The target is small ribosomal subunit protein eS6 from the archaeon Salarchaeum, and the sequence used here may cover just one domain of it.

Target sequence: MATFDVVVADPEAGESHQFEVDGQDANRFLGRELGDEVDGDAVGLTGYTVELTGGSDAAGRPMRSDVRGSGLADLLLEGGPGFNPSRDGERKRVSVRGREVSEDTAQLNVKITEYGEDSVDALLGEDEESE

The binder is an antibody Fv, and it starts as: VH: QVQLVQSGAEVKKPGASVKVSCKASGYTFIRSKVSWVRQAPGQGIEWMGWIDVLNGYTNYAQKVQGRVTMTTDRSTSTAYMDLRSLRSDDTAVYYCARQRKGFKKPPGGSGGLDVWGQGTTVTVSS VL: DVVMTQSPLSLPVTLGQPASISCRSSQSLLGNNGSIKLNWFQQRPGQSPRRLIYKASNRSSGVPDRFSGSGSGTDFTLKISRVEAEDVGFYYCMQDFQDPYTFGGGTKVEIK

The predicted pose of the binder on its target:
């Protein structure tokens, strides 16, 4: 069984929400790839659509859309996920994850692409509990 | 105050059905799952299944699969567990419990079964 | 199914003394994100269960600090630093790592 952290970006509000998914909700992401649209049910956003935009494994290795599968690859990077160059032309060989979500994935990044009827705050906002 | 309040005790004959209610208050009902568990007299605790309040999805324990239906009513913040074809070994105290989804705040609000109802005794006897 | 094994089954304790309850899982409860899906519950005589500890070591709101949880992987411990009369009852561990959620067999704590 998979358990992921998911960061849900809300472009309209300019905010993000952190959320842990497990069990059947996590299973809806397994086998999906970066760029896929996923039914928002998986992140508590029934009626919404979200897009996978990124992710990482438990060691912090980033997923990259240009790497097929879910396995590790060693890439010579000029930039993008995994390497932020300090000067023009700098390159670095790093290990990255493929674009497919798997049980090696620890965190996913998604963004809302279609909004549903209930507000994001009602669905993902902080609970205010009476105590 | 966060609370789950269950319906009263039931006495049933084998073959009948029972429907237990669980009314939630003090929190946002649609952001949770509700689990149902039971505890036979003098026994440990057995998980029966959960329902996701927002999307209506369920997952039932294999032992009760086919005999149980879990539902919710968002307008009354109430969860229901309907157990059919009752047998004497279904005699137990039935509990609903809140299963918070993966919210990071407030602290302690995520993860398993953090708030429990008071229990509903169901007795199945001939 | 994940099997949860508690020990001891019965734990007579002296008021004011520490108590310790062990729980083992048949597989790791560690999620991909580092979360440990292990909970502890207290059930006082005649009452419904109450969650004491979530994610192995975090106390639930309103739980006295004499209760602490520890462990990782497959071995977990609930400790009561100084047992009080109100701590009498049954204690259960539970995993919510995967469906079906499963409980340990319980530990009866009583004052000797």
């Amino acid at each position: 069984m998979a358990t992921f952290d998911v960061v849900v970006a809300d472009p309209e509000a300019g905010e993000s929400h952190q959320f842990e998914v497990d069990g059947q909700d996590a299973n809806r992401f397994l086998g999906r790839e970066l760029g896929d649209e996923v039914d928002g049910d998986a992140v508590g956003l029934t009626g919404y659509t979200v897009e996978l935009t990124g992710g990482s494994d438990a060691a912090g290795r980033p997923m990259r859309s240009d790497v097929r599968g879910s396995g590790l690859a060693d890439l010579l990077l000029e930039g993008g996920p995994g390497f932020n160059p300090s000067r023009d032309g700098e390159r670095k060989r790093v290990s990255v994850r493929g674009r497919e979500v798997s049980e090696d994935t620890a965190q996913l990044n998604v963004k809302i692409t279609e909004y549903g009827e209930d507000s994001v705050d009602a669905l993902l906002g902080e609970d205010e509990e009476s105590e | 105050q966060v609370q789950l309040v269950q319906s009263g005790a039931e006495v049933k004959k084998p073959g009948a059905s029972v429907k237990v209610s669980c009314k939630a208050s003090g929190y946002t009902f649609i952001r949770s799952k509700v689990s149902w568990v039971r505890q036979a007299p003098g026994q440990g605790i057995e998980w029966m299944g959960w329902i996701d309040v927002l999307n209506g999805y369920t997952n039932y324990a294999q032992k009760v699969q086919g005999r149980v239906t879990m539902t919710t009513d968002r307008s009354t913040s109430t969860a229901y567990m309907d157990l059919r074809s009752l047998r004497s070994d279904d005699t137990a105290v039935y509990y609903c419990a809140r299963q918070r989804k993966g919210f990071k705040k407030p602290p302690g609000g995520s993860g398993g079964l953090d708030v429990w109802g008071q229990g509903t005794t169901v007795t199945v006897s001939s | 199914d994940v099997v949860m094994t508690q020990s001891p089954l019965s734990l007579p304790v002296t008021l004011g003394q520490p108590a310790s309850i062990s729980c083992r899982s048949s597989q790791s409860l560690l999620g991909n994100n580092g979360s440990i899906k292990l909970n502890w519950f207290q059930q006082r005589p005649g009452q419904s269960p109450r969650r004491l500890i979530y994610k192995a070591s975090n106390r639930s709101s309103g739980v006295p600090d004499r209760f602490s949880g520890s462990g990782s992987g497959t071995d977990f411990t609930l400790k009561i630093s100084r047992v009080e009369a109100e701590d009498v009852g049954f204690y259960y561990c539970m995993q919510d790592f995967q469906d079906p959620y499963t409980f340990g067999g319980g530990t009866k704590v009583e004052i000797k």

The site spans the target's N-terminal residues, the strand from Gln18 to Asp22, nearby helical turns and the C-terminal stretch from Asp118 onward. It is rich in acidic side chains, with a few nonpolar ones among them. Binder residues carry H: for the heavy chain or L: for the light chain, while target residues have no prefix. Numbering runs sequentially along each chain and follows no antibody scheme. All structures and binding changes here are computed, not measured, and reflect how a prediction model rates each variant's interface.

The first design, H:N59S, is predicted to bind about as tightly as the starting Fv, which remains the current lead. H:Asn59 in CDR-H2 only brushes Gln24, and serine does the same. Trading one small polar side chain for another seems to matter little at this edge of the interface.

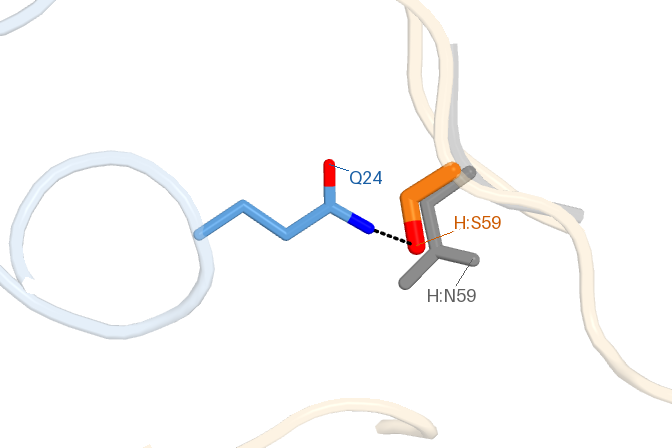
H:N59S beside target Gln24, with the old side chain in gray, the new one in orange and the target in blue. Here and below, any dashes link polar atoms that lie close in one sampled model; the text follows the consensus of the predictions, so the two can differ.

H:K33Y is expected to hurt badly. H:Lys33 in CDR-H1 makes only light contact with Asp25, yet with tyrosine the model cannot place the Fv confidently. A flexible, positive side chain probably suits this acidic spot better than a bulky neutral ring.

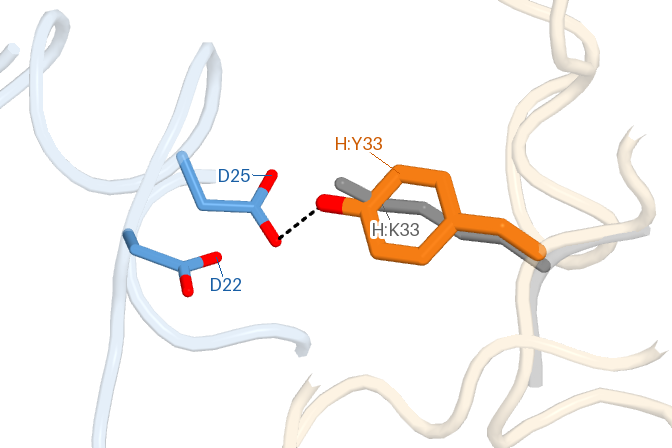
H:K33Y with target Asp22 and Asp25.

With H:G102I, the Fv is predicted to bind more tightly. H:Gly102 in CDR-H3 forms a backbone hydrogen bond with Glu20, whereas isoleucine packs against Phe19 and Leu124. The neighboring H:Phe103 leaves Leu124, takes over the backbone bond and settles against Glu20 and Asp22. The gain likely comes from covering a hydrophobic patch while preserving the backbone pairing. This design becomes the current lead.

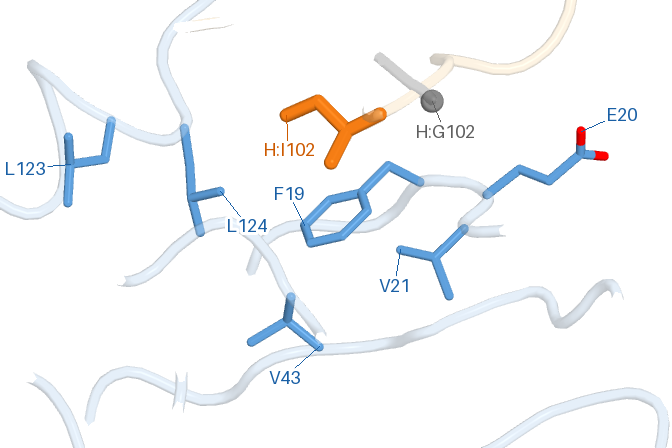
H:G102I among target Phe19, Glu20, Val21, Val43, Leu123 and Leu124.

Adding L:K37H is expected to help. L:Lys37 in CDR-L1 forms salt bridges with Glu20 and Asp22; histidine instead hydrogen-bonds to Thr3 and packs on Thr3 and Asp22. L:Asn32 and L:Asn33 lose their bonds to the Thr3 backbone, while H:Asn55 gains a bond to Asp41. A well-fitting polar ring can apparently outweigh salt bridges, even on an acidic surface. The current lead is now H:G102I + L:K37H.

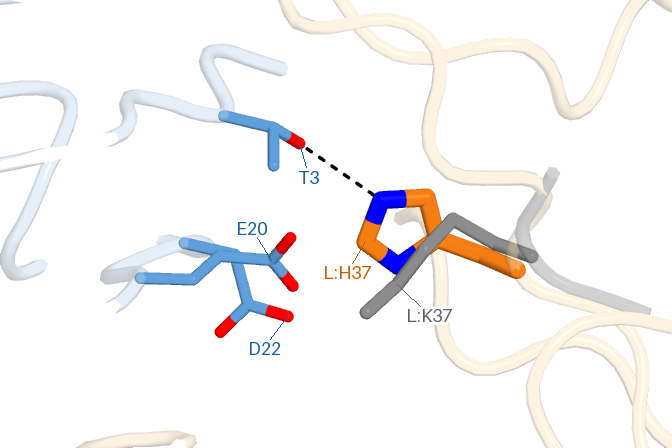
L:K37H with target Thr3, Glu20 and Asp22.

H:Y57I is predicted to bind much more weakly. In the current lead, H:Tyr57 of CDR-H2 only grazes Arg28 and Asp41, and isoleucine grazes these and Gln24. Farther off, H:Phe103 loses its packing on Glu20 and Asp22. A branched, nonpolar side chain may be a poor match for this polar patch, though such faint local contacts hardly explain the size of the drop.

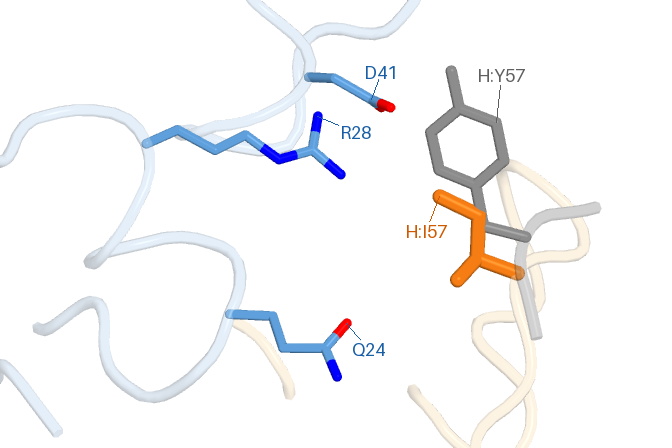
H:Y57I near target Gln24, Arg28 and Asp41.

The swap H:K101D is expected to hurt severely. H:Lys101 in CDR-H3 lies loosely against Val21, Gly44 and Thr46, and the aspartate variant has no reliable docking. Lysine makes no salt bridge here, so its value may lie in offsetting the target's overall negative charge, which aspartate would instead confront.

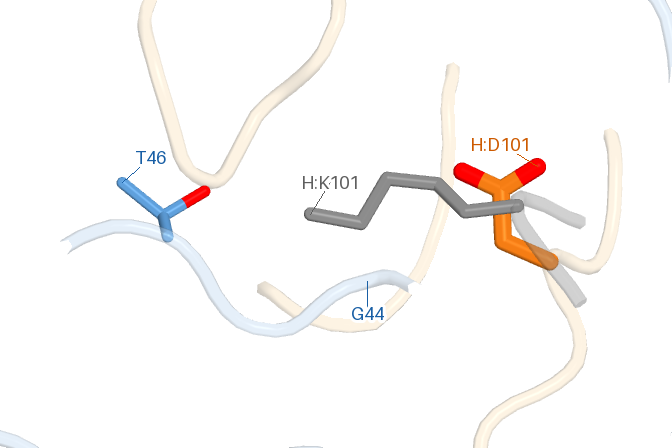
H:K101D laid onto the earlier design's pose, with target Gly44 and Thr46.

For H:G26A, the prediction is weaker binding. H:Gly26 in CDR-H1 has no consistent contact with the target, and alanine just reaches Glu128. The contacts do not account for the loss, but the loop may rely on a backbone shape that glycine adopts more easily.

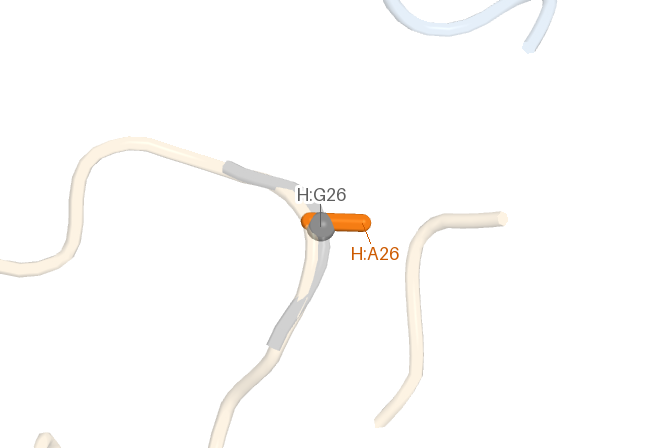
H:G26A, with no target residue close enough to be drawn.

L:N33D is predicted to bind far more weakly. L:Asn33 in CDR-L1 packs on Thr3, Asp5 and Ala106 and hydrogen-bonds to Asp5 and Glu20; with aspartate, no convincing complex emerges. The two side chains are nearly the same shape, so the likely cause is replacing a hydrogen-bond donor with a negative charge next to the target's carboxylates.

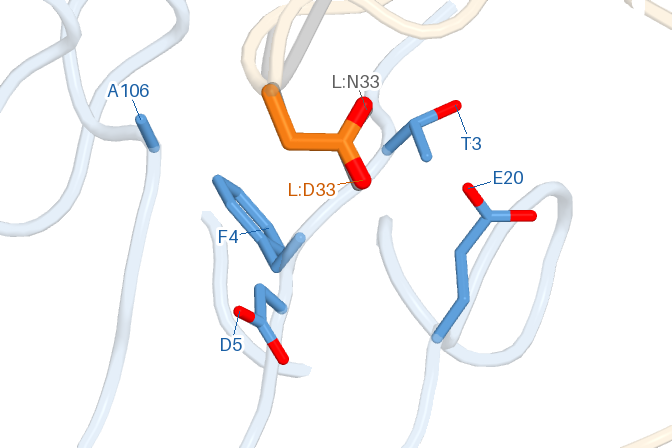
L:N33D with target Thr3, Phe4, Asp5, Glu20 and Ala106.

H:I102K is expected to hurt. Lysine still packs on Phe19 and Leu124 as isoleucine does, but H:Ile30 loses its packing on Leu123 and H:Arg31 its packing on Glu126. Lysine's aliphatic stem can cover the patch, yet its charged tip probably sits less comfortably among nonpolar residues.

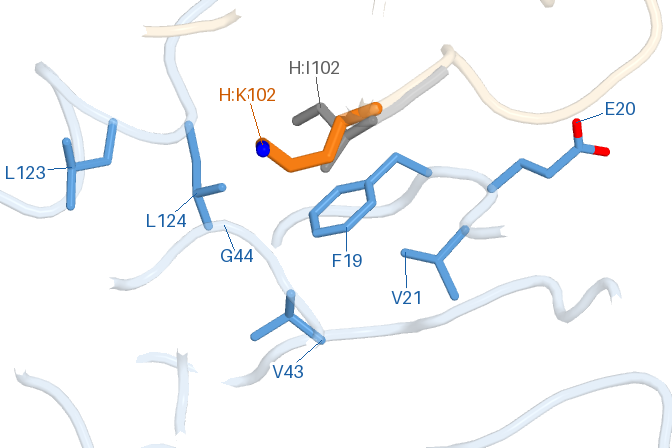
H:I102K among target Phe19, Glu20, Val21, Val43, Gly44, Leu123 and Leu124.

A design carrying H:F103K is predicted to bind more weakly. Lysine keeps this CDR-H3 position's backbone bond to Glu20 and adds a salt bridge with Asp22, but gives up phenylalanine's packing on both residues. The H:Asn55 bond to Asp41 also disappears. The ring's broad contact with the strand seems to be worth more than the new charge pair.

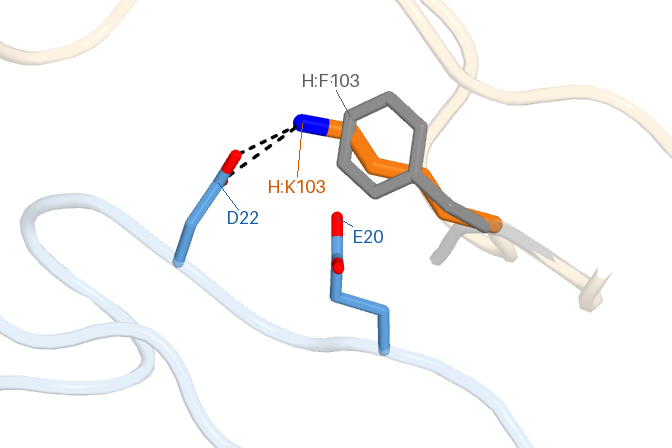
H:F103K with target Glu20 and Asp22.

Much weaker binding is predicted for H:R31L. H:Arg31 in CDR-H1 hydrogen-bonds to the backbone of Asp121, Ala122 and Gly125, packs along that stretch and forms a salt bridge with Asp127. Leucine only packs on Leu123 and Asp127. H:Arg100 picks up a salt bridge to Asp127, so the more telling loss is probably arginine's hold on the backbone carbonyls at the end of the target's helix.

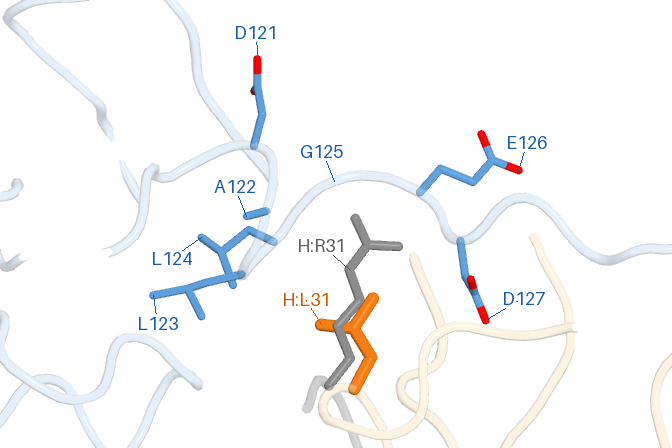
H:R31L beside the target stretch from Asp121 to Asp127.

H:K101F is expected to hurt a great deal. In place of lysine's light contacts with Val21, Gly44 and Thr46, phenylalanine leaves the model without a trustworthy pose. Since aspartate has the same effect, repulsion alone cannot be the explanation. The position may need lysine's positive charge, its slender flexibility, or both.

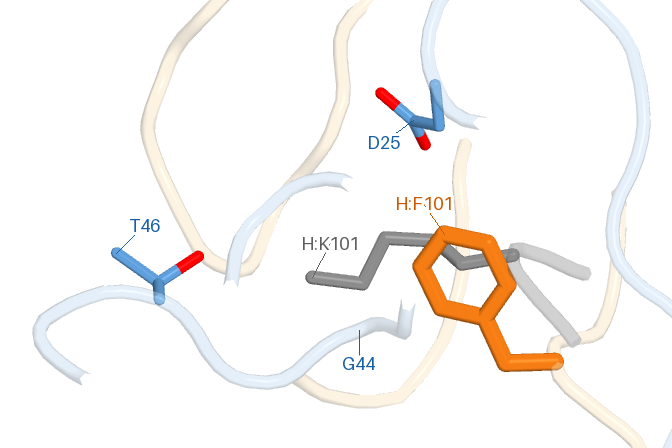
H:K101F laid onto the earlier design's pose, with target Asp25, Gly44 and Thr46.

With L:K55N, the Fv is predicted to bind much more weakly. L:Lys55 in CDR-L2 forms a salt bridge with Glu20, while the shorter, neutral asparagine makes no lasting contact. With histidine at L:37, this lysine supplies the remaining salt bridge to Glu20, which may be why it matters so much.

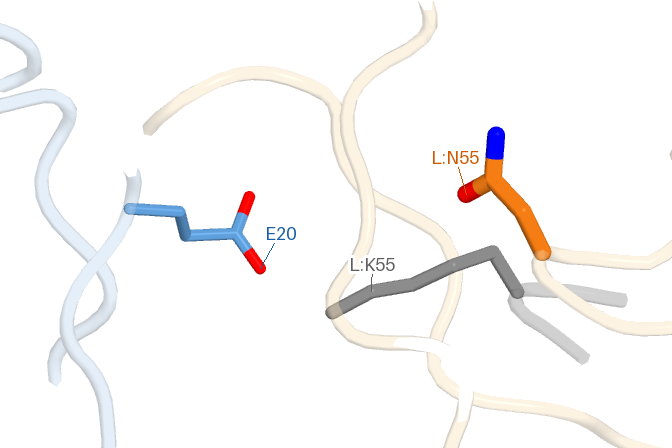
L:K55N with target Glu20.

L:H37Q is expected to hurt heavily. Histidine's hydrogen bond to Thr3 and its packing on Thr3 and Asp22 give way to glancing contacts with Thr3, Glu20 and Asp22. Glutamine is polar too, but it seems to offer neither the fit of the ring nor the charge pairing of the original lysine.

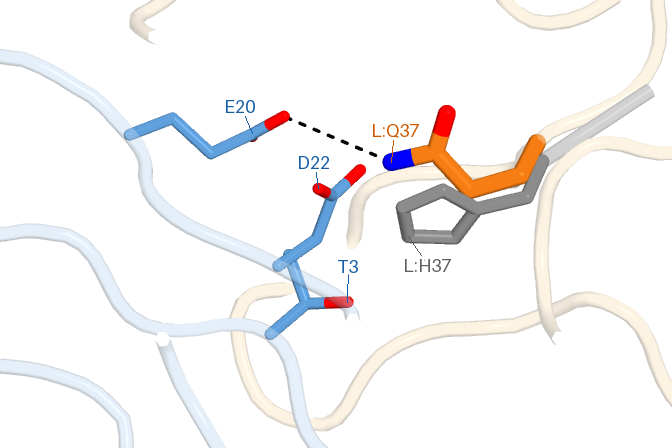
L:H37Q with target Thr3, Glu20 and Asp22.

The H:K105E design is predicted to bind far more weakly. H:Lys105 in CDR-H3 forms a salt bridge with Asp5 in the current lead, and the glutamate variant cannot be docked with confidence. Beyond removing that pair, the swap brings a negative charge toward an acidic surface, and repulsion is a plausible cause.

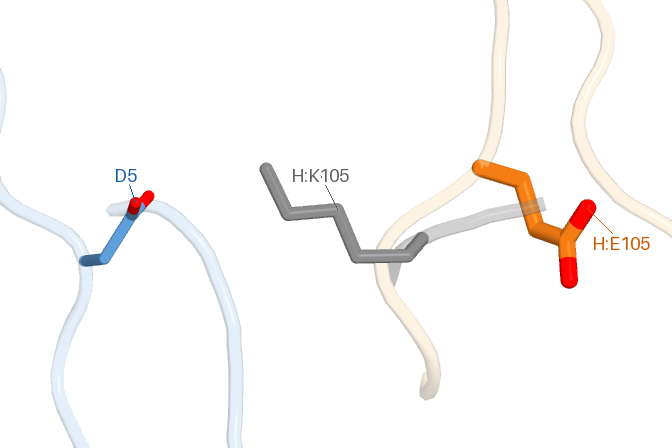
H:K105E with target Asp5.

H:G112N is predicted to bind more tightly. Neither glycine nor asparagine at this CDR-H3 position touches the target consistently. Elsewhere, L:Asn32 trades a bond to the Glu103 backbone for one to the Thr3 backbone, H:Lys105 loses its salt bridge with Asp5, and L:Asp96 comes near the like-charged Asp22. These shifts do not explain the gain, which may arise from a change in the loop's shape. The swap joins the current lead.

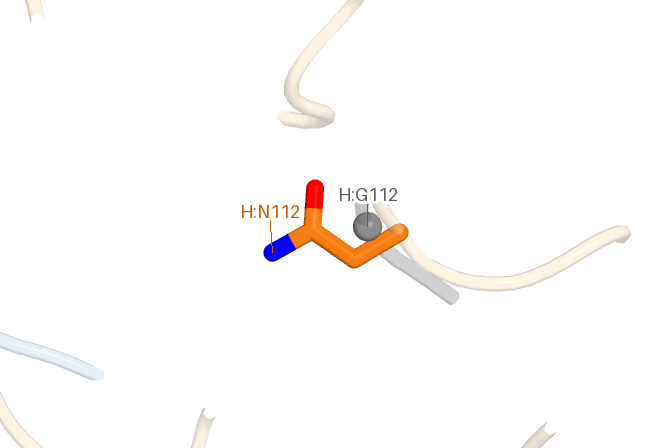
H:G112N, with no target residue near enough to be drawn.

H:Y57Q is expected to leave binding about the same, and the current lead stays as it is. Tyrosine skims Arg28 and Asp41, and glutamine skims Asp25 and Arg28. Set beside the isoleucine design, this suggests that the position can do without an aromatic ring as long as the side chain has a polar group.

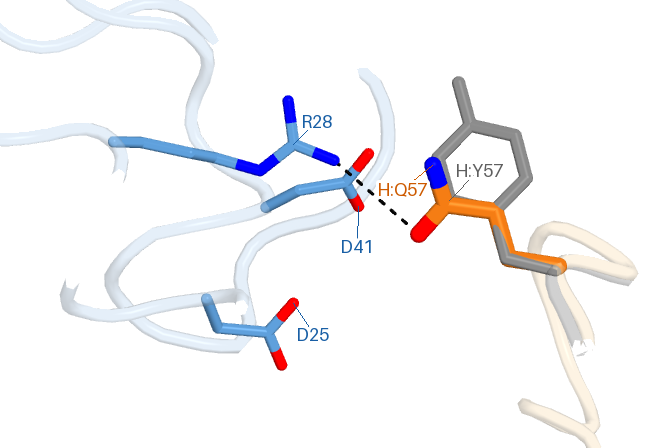
H:Y57Q near target Asp25, Arg28 and Asp41.

The best design overall is H:G102I + L:K37H + H:G112N. It has a confidently modelled interface and is predicted to bind much more tightly than the starting Fv.

Final sequences: VH: QVQLVQSGAEVKKPGASVKVSCKASGYTFIRSKVSWVRQAPGQGIEWMGWIDVLNGYTNYAQKVQGRVTMTTDRSTSTAYMDLRSLRSDDTAVYYCARQRKIFKKPPGGSGNLDVWGQGTTVTVSS VL: DVVMTQSPLSLPVTLGQPASISCRSSQSLLGNNGSIHLNWFQQRPGQSPRRLIYKASNRSSGVPDRFSGSGSGTDFTLKISRVEAEDVGFYYCMQDFQDPYTFGGGTKVEIK

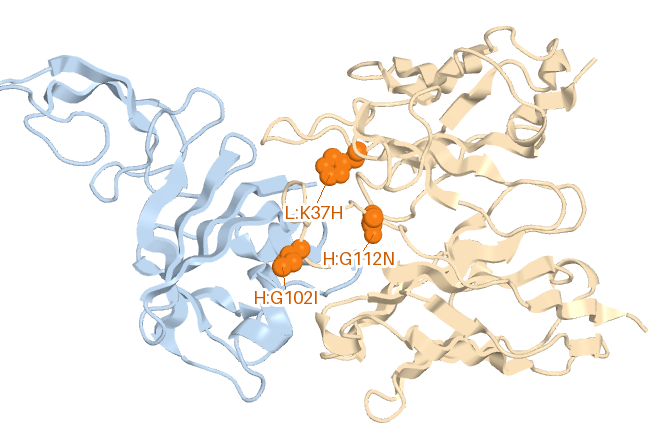
The whole final complex, with the target in pale blue, the binder in pale orange and the side chains that differ from the start as orange spheres.

Against this target, the predictions favor a binder that combines positive charges and hydrogen-bond donors with a little well-placed hydrophobic bulk. In CDR-H3, that means a nonpolar side chain such as isoleucine at H:102, covering Phe19 and Leu124, and phenylalanine at H:103, lying along Glu20 and Asp22 with its backbone bonded to Glu20. From the light chain, they favor asparagine at L:33 as a donor to Asp5 and Glu20, histidine at L:37 against Thr3 and Asp22, and lysine at L:55 paired with Glu20. The target's C-terminal stretch is best met by arginine at H:31, which engages both its backbone and Asp127.

The predictions also favor keeping the lysines at H:33, H:101 and H:105, even where their contacts look slight or come and go; H:Lys33 pairs with Asp25 in the final model. Glycine at H:26 and asparagine at H:112 are preferred, possibly for loop shape. There is some freedom at H:59, which takes asparagine or serine, and at H:57, which takes tyrosine or glutamine. The swaps to avoid are new acidic residues facing the site, aromatic rings at H:33 or H:101, isoleucine at H:57, and lysine at H:102 or H:103, where packing appears to count for more than charge.